# Designing a nanobody against a Flavobacteriales thioredoxin domain-containing protein

How can a binder grip a surface where negative charges lie beside aromatic and aliphatic side chains? Carboxylates need polar partners, while their nonpolar neighbours call for close packing. A site of loop, strand and helix on a thioredoxin domain-containing protein from a Flavobacteriales bacterium poses this problem. All structures and outcomes here are computed, and none has been measured.

Target: MNDRKTHPKLNYINIFLVTLHMGLPIITKIENRKQFQQYLETNPGVFVVKFGAPWCAPCKVIEDKVHDYFDAMPDNVQCANINIDECLDVYGFLKTKKMIKGIPALLAYFQGNEHYIPDEFIDGTKDEDLKHFFTAVLEEAQG

Starting nanobody: DVQLVESGGGLVQPGGSLRLSCAASESKISKFTLAWYRQGPGEQRELVAVINSKGITDYADSVKGRFTISRDNAKNMVYLLMSNLRPEDTAVYYCNRGKKTPWGQGTQVTVSS

Modelled complex:
């Protein structure tokens, strides 16, 4: 098994501390709204979910960046990378509730929030939006 | 680590209006999803309205069209504007972030002729 670096943009001291730290496995499938609710209820600090698809060209633009952000998350951030074709119940629900306008989309739920309306969300591919989103996640995770 | 205090309740006639306030001291709430709940006599606490950091809202069916949740991040406040009040809206109203936040004292709303 190859070891995974979690913070490619950190300075040496931050890189050293992070390389001793193994994050949570990334969730790749959420079967239905019941399971989605269970993830909200067992949230270790922040629950982050990305919705995308293999046929989605804008999703490919941010794919590596989001993966790098996910790998950099501490062990109280549970990340999910979801193909909407395999998650019709949850994606359909969130789209009907207008939490997702299209893909790629990222939603963040802070611990204690068990409602479908997220604490942070973005859609699209702008680097500034990604940075802001993950900064907010890290700030919440660190307390 | 967030202390929320509810206010603005009172006695009002059917058809009347009230505005409830939810204040946080010492802690910034602008990043959080916040909600109003209510508990009527002998009833379980129920969700009434929710608002996220970007102002996206949702409501229980029983209050939709009559209640409006809003926030003022500069004042670190969340509000519930209640219009066309009915006797069945009588309850203690609570503002909360979720089950990790302790419940406050609440504010009593009584709708009575």
């Amino acid at each position: 098994m190859n070891d995974r670096k979690t913070h490619p943009k950190l300075n040496y001291i931050n890189i050293f501390l992070v390389t001793l730290h193994m994050g949570l496995p990334i969730i790749t499938k959420i079967e239905n709204r019941k399971q989605f609710q269970q993830y909200l209820e067992t949230n270790p600090g922040v629950f982050v979910v990305k919705f995308g698809a293999p046929w989605c060209a804008p999703c490919k633009v941010i794919e590596d960046k989001v993966h790098d952000y996910f790998d950099a998350m501490p062990d109280n951030v549970q990340c999910a990378n979801i193909n909407i074709d395999e998650c019709l119940d949850v994606y359909g629900f969130l789209k009907t509730k207008k939490m997702i306008k299209g893909i790629p989309a990222l939603l963040a739920y802070f611990q204690g929030n068990e409602h479908y309306i997220p604490d942070e969300f973005i859609d699209g591919t702008k680097d500034e939006d990604l940075k802001h989103f993950f900064t907010a996640v890290l700030e919440e995770a660190q307390g | 680590d967030v202390q929320l205090v509810e206010s603005g309740g009172g006695l009002v006639q059917p058809g009347g209006s009230l505005r409830l306030s939810c204040a946080a001291s010492e802690s910034k709430i602008s990043k959080f999803t916040l909600a109003w709940y209510r508990q009527g006599p002998g009833e379980q606490r129920e969700l009434v309205a929710v608002i996220n950091s970007k102002g996206i809202t949702d409501y229980a069916d029983s209050v939709k069209g009559r209640f409006t949740i809003s926030r003022d991040n500069a004042k670190n406040m969340v509000y519930l504007l209640m219009s066309n009040l009915r006797p069945e809206d009588t309850a203690v109203y609570y503002c909360n972030r979720g089950k990790k936040t302790p419940w406050g004292q609440g504010t009593q709303v009584t709708v009575s002729s």

Residues are numbered sequentially along each chain, without an antibody numbering scheme. Every replacement is in the binder, and each step is compared with the template, the best design so far.

Step 1. The replacements are p.Ile56Gly and p.Arg97Lys. In CDR2, Ile56 packs against target Phe121; in CDR3, Arg97 forms a salt bridge with target Glu140 and hydrogen bonds to the backbone of target Gln111. The variant's predicted hold is far weaker, and no reliable pose emerges. Glycine removes a nonpolar surface and lysine offers fewer hydrogen bond donors, so either could be responsible.

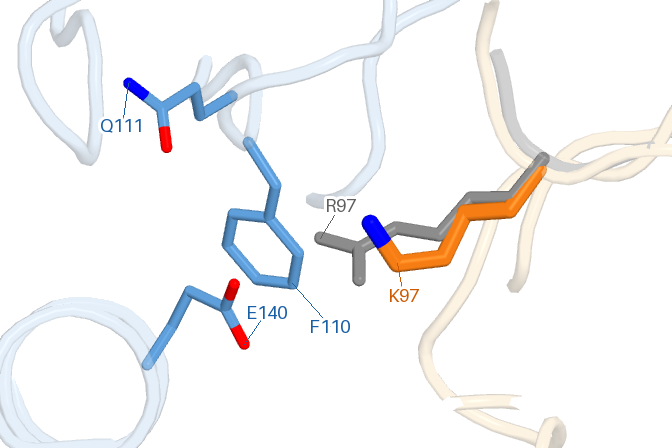
The p.Arg97Lys replacement, overlaid on the template's pose near Gln111 and Glu140, with the old side chain gray, the new one orange and target residues blue. These views use one predicted model apiece and draw its polar contacts as dashes; the description keeps to bonds found in a majority of the models.

Step 2. Here p.Val50Leu accompanies p.Lys99Arg. Val50 rests against target His115, and Lys99 forms a salt bridge with target Glu114. In a word, the prediction is worse, and by a wide margin. The binder's placement becomes uncertain. Both replacements conserve chemical character but add bulk, which one or both positions may not accommodate.

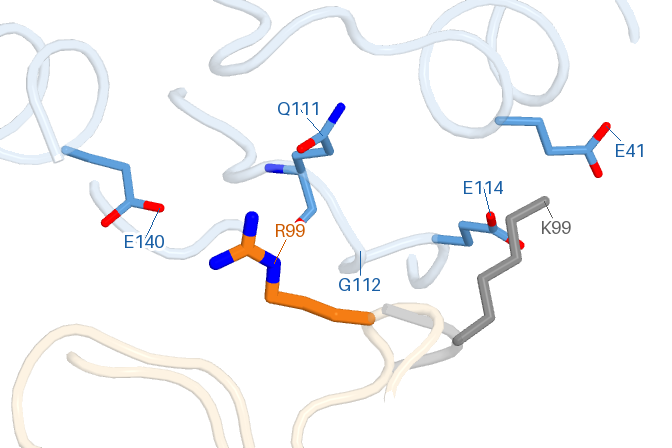
The p.Lys99Arg replacement, overlaid on the template's pose near target Gln111, Gly112 and Glu114.

Step 3. The replacement p.Asp58Leu alters a CDR2 residue that packs against target His115 and Tyr116 and hydrogen bonds to the latter. Its effect is to reduce predicted binding greatly. No dependable pose remains, perhaps because leucine, though similar in size, cannot form that hydrogen bond.

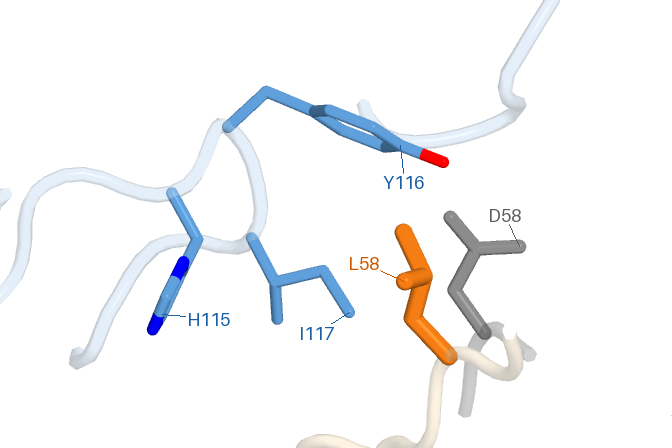
The p.Asp58Leu replacement beside target His115, Tyr116 and Ile117.

Step 4. This step combines p.Thr33Trp and p.Lys54Gly. In CDR1, Thr33 touches target Asn113 and hydrogen bonds to target Asp119 through both side chain and backbone. Lys54 packs against target Phe121 and bonds to its backbone. With both replacements, the binder is expected to bind worse. The pose is uncertain; tryptophan may crowd the interface, or glycine may leave a gap.

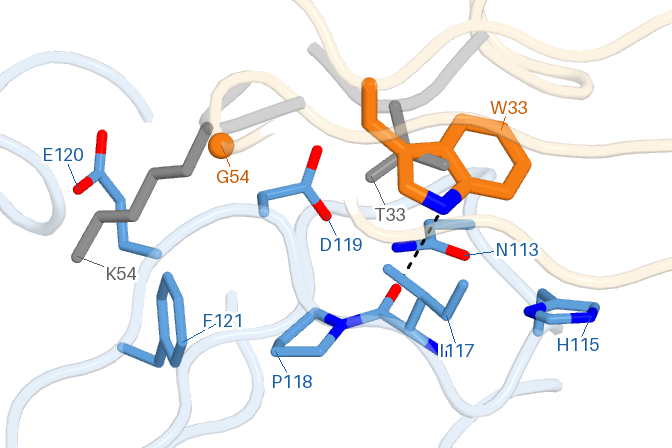
The p.Thr33Trp and p.Lys54Gly replacements near target Asn113, Asp119 and Phe121.

Step 5. Next come p.Lys54Asn and p.Arg97Ser, at residues contacting target Phe121 and target Gln111 and Glu140, respectively. The modelled hold is much weaker, with no trustworthy pose. Two long cationic side chains become short and neutral, plausibly a poor trade on an acidic surface, although their contributions cannot be separated.

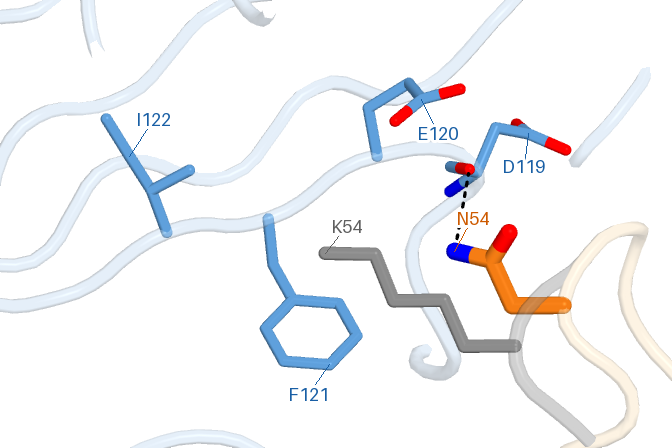
The p.Lys54Asn replacement near target Asp119, Glu120 and Phe121.

Step 6. The replacement p.Asp58Ala trims the side chain that meets target His115 and Tyr116. The computed verdict is far worse, again without a settled pose. Since small and large nonpolar residues both fare badly, the likely requirement is aspartate's charge or its hydrogen bond to Tyr116.

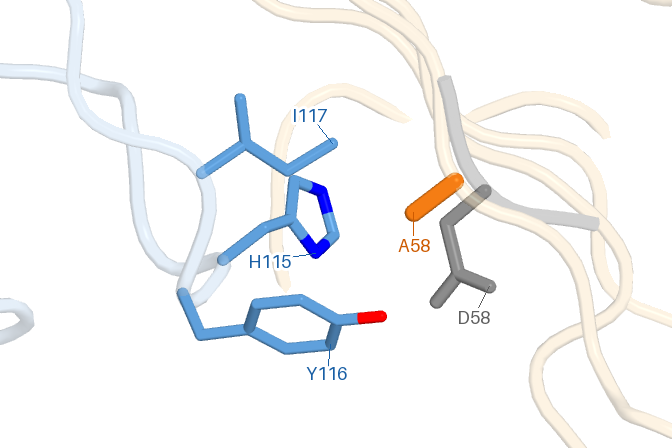
The p.Asp58Ala replacement beside target His115 and Tyr116.

Step 7. In CDR1, p.Lys31Arg joins p.Thr33Val. Lys31 forms a salt bridge with target Glu139, while Thr33 contacts target Asn113 and Asp119. Together they improve predicted binding, and the variant becomes the template. Arg31 bridges to both Glu139 and Glu140 of the target. Val33 gives up the side-chain hydrogen bond, keeps the backbone one, and packs against target Asn113, Ile117 and Asp119. Broader charge pairing, closer packing or both may explain the gain.

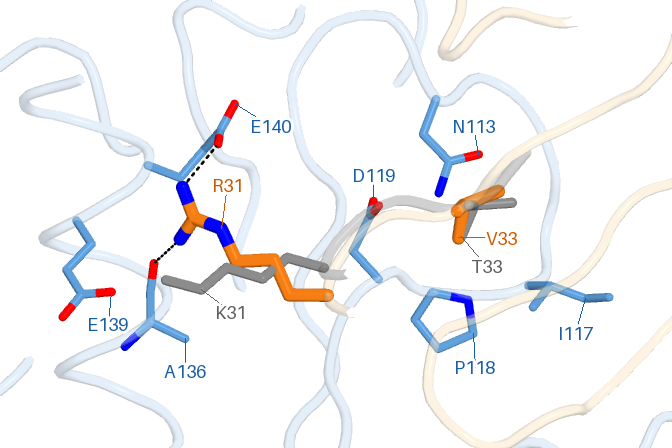
The p.Lys31Arg and p.Thr33Val replacements with target Ile117, Asp119, Glu139 and Glu140.

Step 8. The replacement p.Phe32Tyr adds a hydroxyl to a ring that lies against target Phe110. If it is made, the binder is predicted to bind better, so it is carried forward. Tyr32 retains Phe110 and also packs against and hydrogen bonds to target Glu140. Tyrosine probably suits this boundary because it serves an aromatic and an acidic neighbour at once.

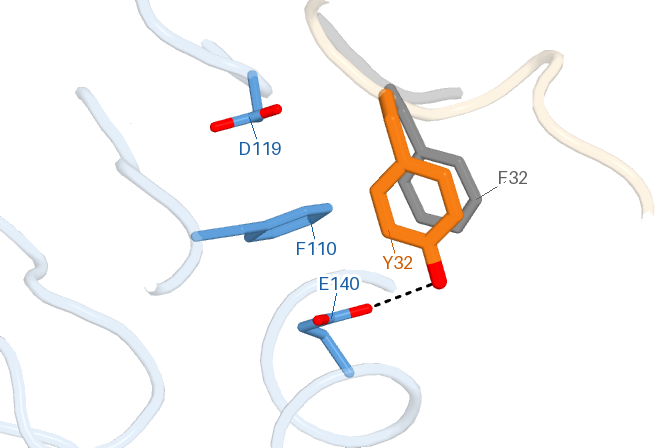
The p.Phe32Tyr replacement with target Phe110 and Glu140.

Step 9. The replacements are p.Val33His and p.Lys99His. Val33 packs against target Asn113 and Asp119, and Lys99 pairs with target Glu114. The predicted hold is weaker. His33 keeps the backbone bond to Asp119 but no longer packs against it, while His99, probably uncharged, touches Glu114 without a salt bridge. Either loss could matter.

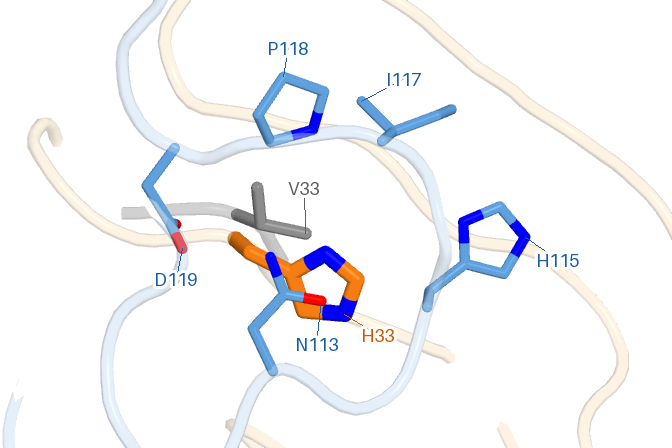
The p.Val33His replacement near target Asn113, Ile117 and Asp119.

Step 10. The replacement p.Ser53Lys lengthens a CDR2 residue that only grazes target Asp119. In a word, the prediction is neutral, and the template stands. Lys53 packs against target Glu120 and forms a salt bridge with it. The cost of desolvating the charges and restraining a flexible lysine may cancel the benefit.

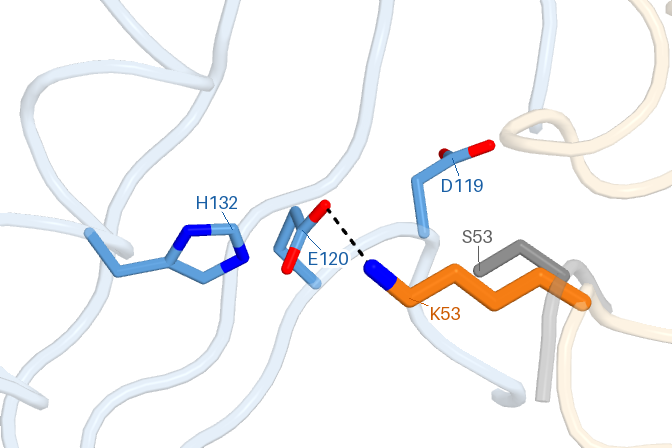
The p.Ser53Lys replacement near target Asp119 and Glu120.

Step 11. With p.Val33Ala, the side chain touching target Asn113 and Asp119 shrinks to a methyl group. This reduces predicted binding. Only the backbone bond to Asp119 survives at this position, and binder Asp58 loses its packing against target His115. Valine's branches apparently fill space that alanine leaves empty.

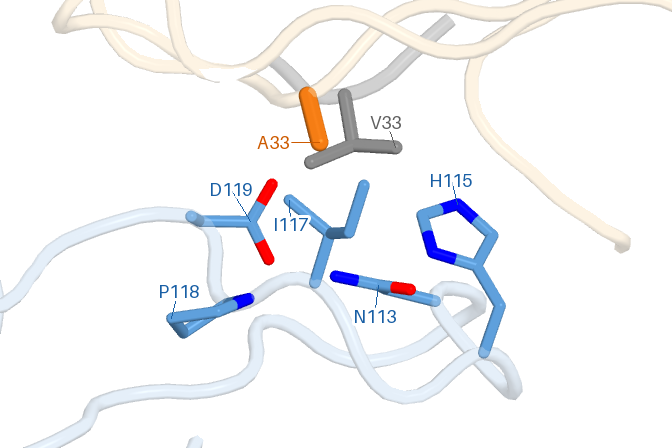
The p.Val33Ala replacement near target Asn113, His115 and Asp119.

Step 12. The replacement p.Gly98Asp adds a side chain where CDR3 just brushes target Gly112. The binder is then expected to bind worse. Asp98 packs against Gly112, so lost contact is no explanation. A carboxylate may be unwelcome near this acidic surface, or the loop may need glycine's flexibility.

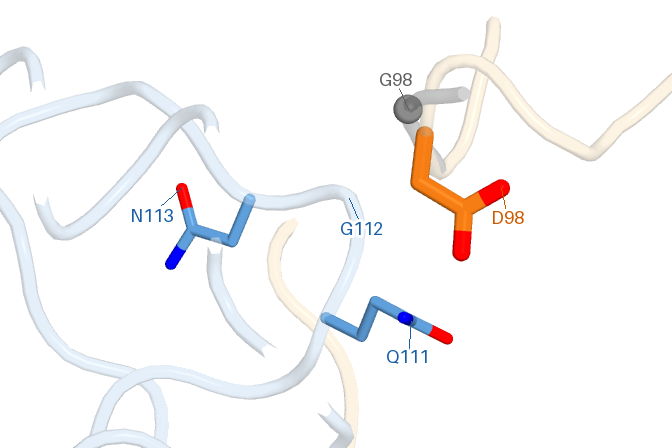
The p.Gly98Asp replacement beside target Gln111, Gly112 and Asn113.

Step 13. Here p.Tyr32Glu is paired with p.Val33Thr. Tyr32 contacts target Phe110 and Glu140, and Val33 contacts target Asn113 and Asp119. The computed hold is far weaker. Glu32 finds no lasting partner, while Thr33 touches Asn113 and hydrogen bonds to Asp119. Repulsion from Glu140 and loss of the ring are plausible causes, but the return to threonine may also contribute.

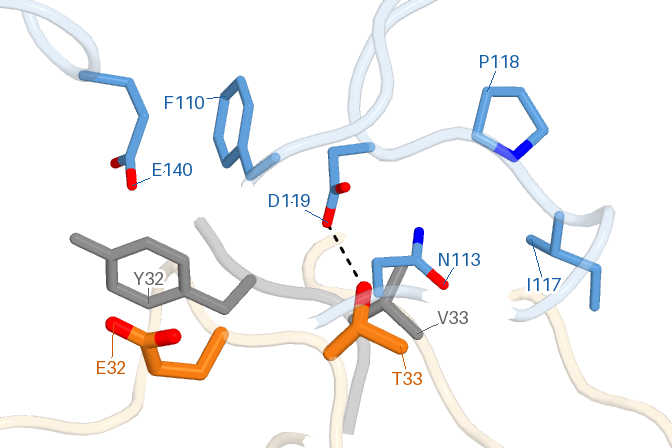
The p.Tyr32Glu and p.Val33Thr replacements with target Phe110, Asp119 and Glu140.

Step 14. This step makes p.Asn52Trp and p.Lys54Arg in CDR2. Asn52 packs against target Ile117 and hydrogen bonds to the backbone of target Pro118; Lys54 lies against target Phe121. The prediction is much worse, and no convincing pose is found. Tryptophan may not fit where a small amide approaches the backbone, though arginine's share is unknown.

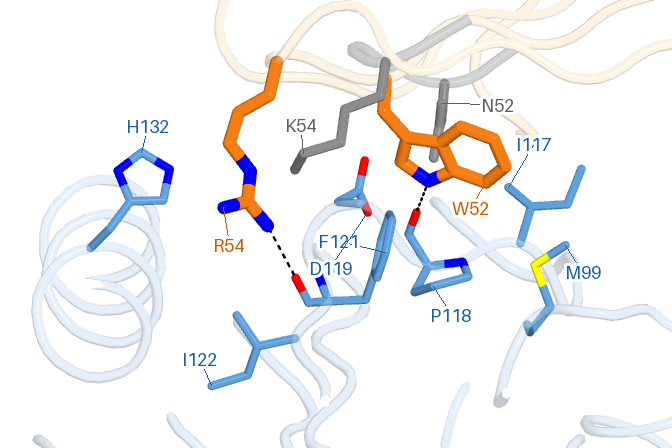
The p.Asn52Trp and p.Lys54Arg replacements near target Ile117, Pro118 and Phe121.

Step 15. The replacement p.Ser53Ile revisits the marginal contact with target Asp119. It lowers predicted binding. Ile53 makes no closer contact, and distant binder Lys100 stops packing against target Gln111. The local contacts do not explain this result.

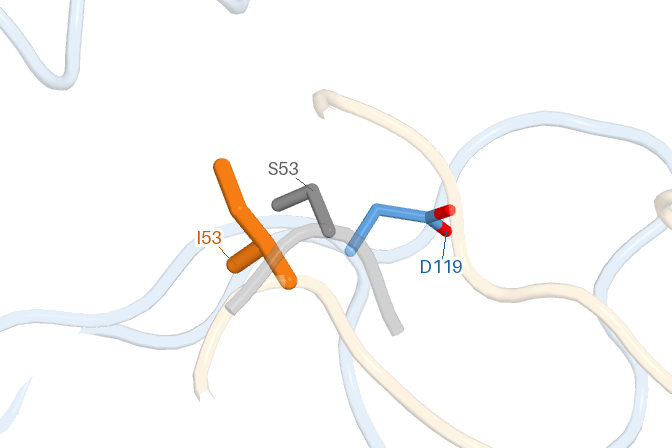
The p.Ser53Ile replacement beside target Asp119.

Step 16. The replacements are p.Lys54Tyr and p.Thr57Ser. Lys54 packs against target Phe121, whereas Thr57 scarcely reaches target Ile117. With both, the binder is predicted to bind better, and the variant becomes the template. Tyr54 packs against target Glu120 and Phe121 and hydrogen bonds to Glu120. Ser57 stays peripheral, and binder Asp58 loses its packing against target His115 and Tyr116. The new contacts point to tyrosine as the cause, but neither replacement is tested alone.

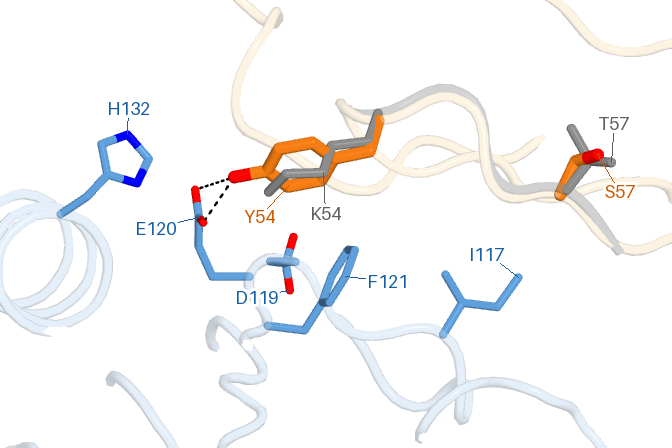
The p.Lys54Tyr and p.Thr57Ser replacements with target Ile117, Glu120 and Phe121.

Step 17. The pair p.Arg31Gln and p.Arg97His replaces two residues that each form a salt bridge with target Glu140. The modelled hold is weaker. Gln31 only skims target Phe110 and Asp119, His97 bonds to the backbone of target Gln111, and binder Val33 loses contact with target Ile117. Leaving Glu140 without either cationic partner is the likely cost.

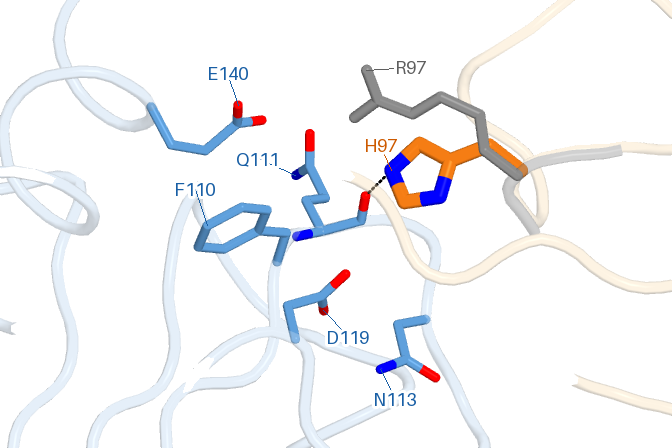
The p.Arg97His replacement near target Gln111 and Glu140.

Step 18. The replacement p.Tyr32Arg exchanges the ring that packs against target Phe110 and hydrogen bonds to target Glu140. The prediction is neutral, so the template is kept. Arg32 packs against Phe110 and forms a salt bridge with Glu140, apparently filling both of tyrosine's roles. Elsewhere, binder Arg31 gains a bridge to target Glu139, while Lys99 loses its bridge to target Glu114.

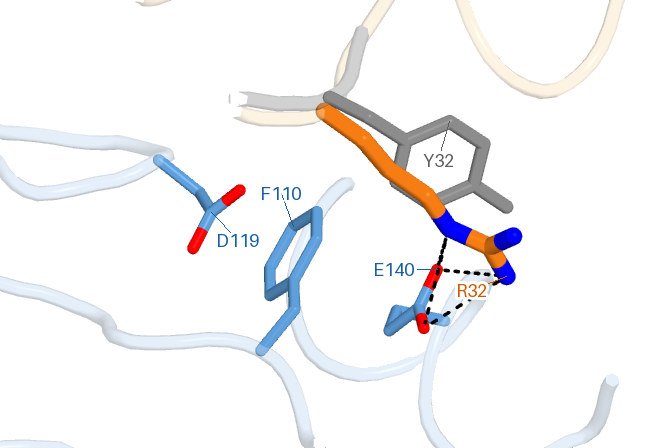
The p.Tyr32Arg replacement with target Phe110 and Glu140.

The best design is the template from step 16, carrying p.Lys31Arg, p.Phe32Tyr, p.Thr33Val, p.Lys54Tyr and p.Thr57Ser. It is predicted to bind far better than the starting nanobody, with a confidently modelled interface.

Final nanobody: DVQLVESGGGLVQPGGSLRLSCAASESKISRYVLAWYRQGPGEQRELVAVINSYGISDYADSVKGRFTISRDNAKNMVYLLMSNLRPEDTAVYYCNRGKKTPWGQGTQVTVSS

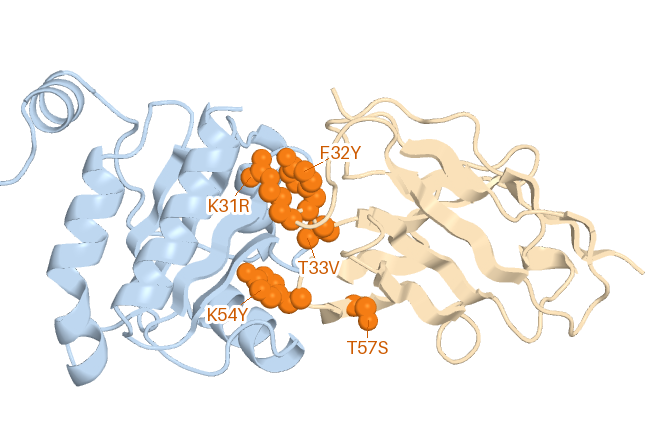
The final complex, with the target pale blue, the binder pale orange and side chains that differ from the start as orange spheres.

The predictions favor a binder that answers this site's acids and rings together. Cationic Arg31 and Arg97 pair with target Glu140, and Lys99 with target Glu114. Position 32 needs a side chain that packs against target Phe110 while donating a hydrogen bond to Glu140, as tyrosine and arginine can. Tyr54 plays a similar role at target Phe121 and Glu120.

Between these contacts, compact side chains are favored: Val33, Val50, Asn52 and Ile56 surround target Ile117, with Val33 and Asn52 also hydrogen bonding to target Asp119 and Pro118. Asp58 is best kept for its bond to target Tyr116.

The predictions argue against the nonpolar replacements tried at 53 and 58, alanine at 33 and aspartate at 98. Less certainly, because these changes come in pairs, they discourage an acid at 32, bulky rings at 33 or 52, and removing the positive charges that face Glu114 and Glu140.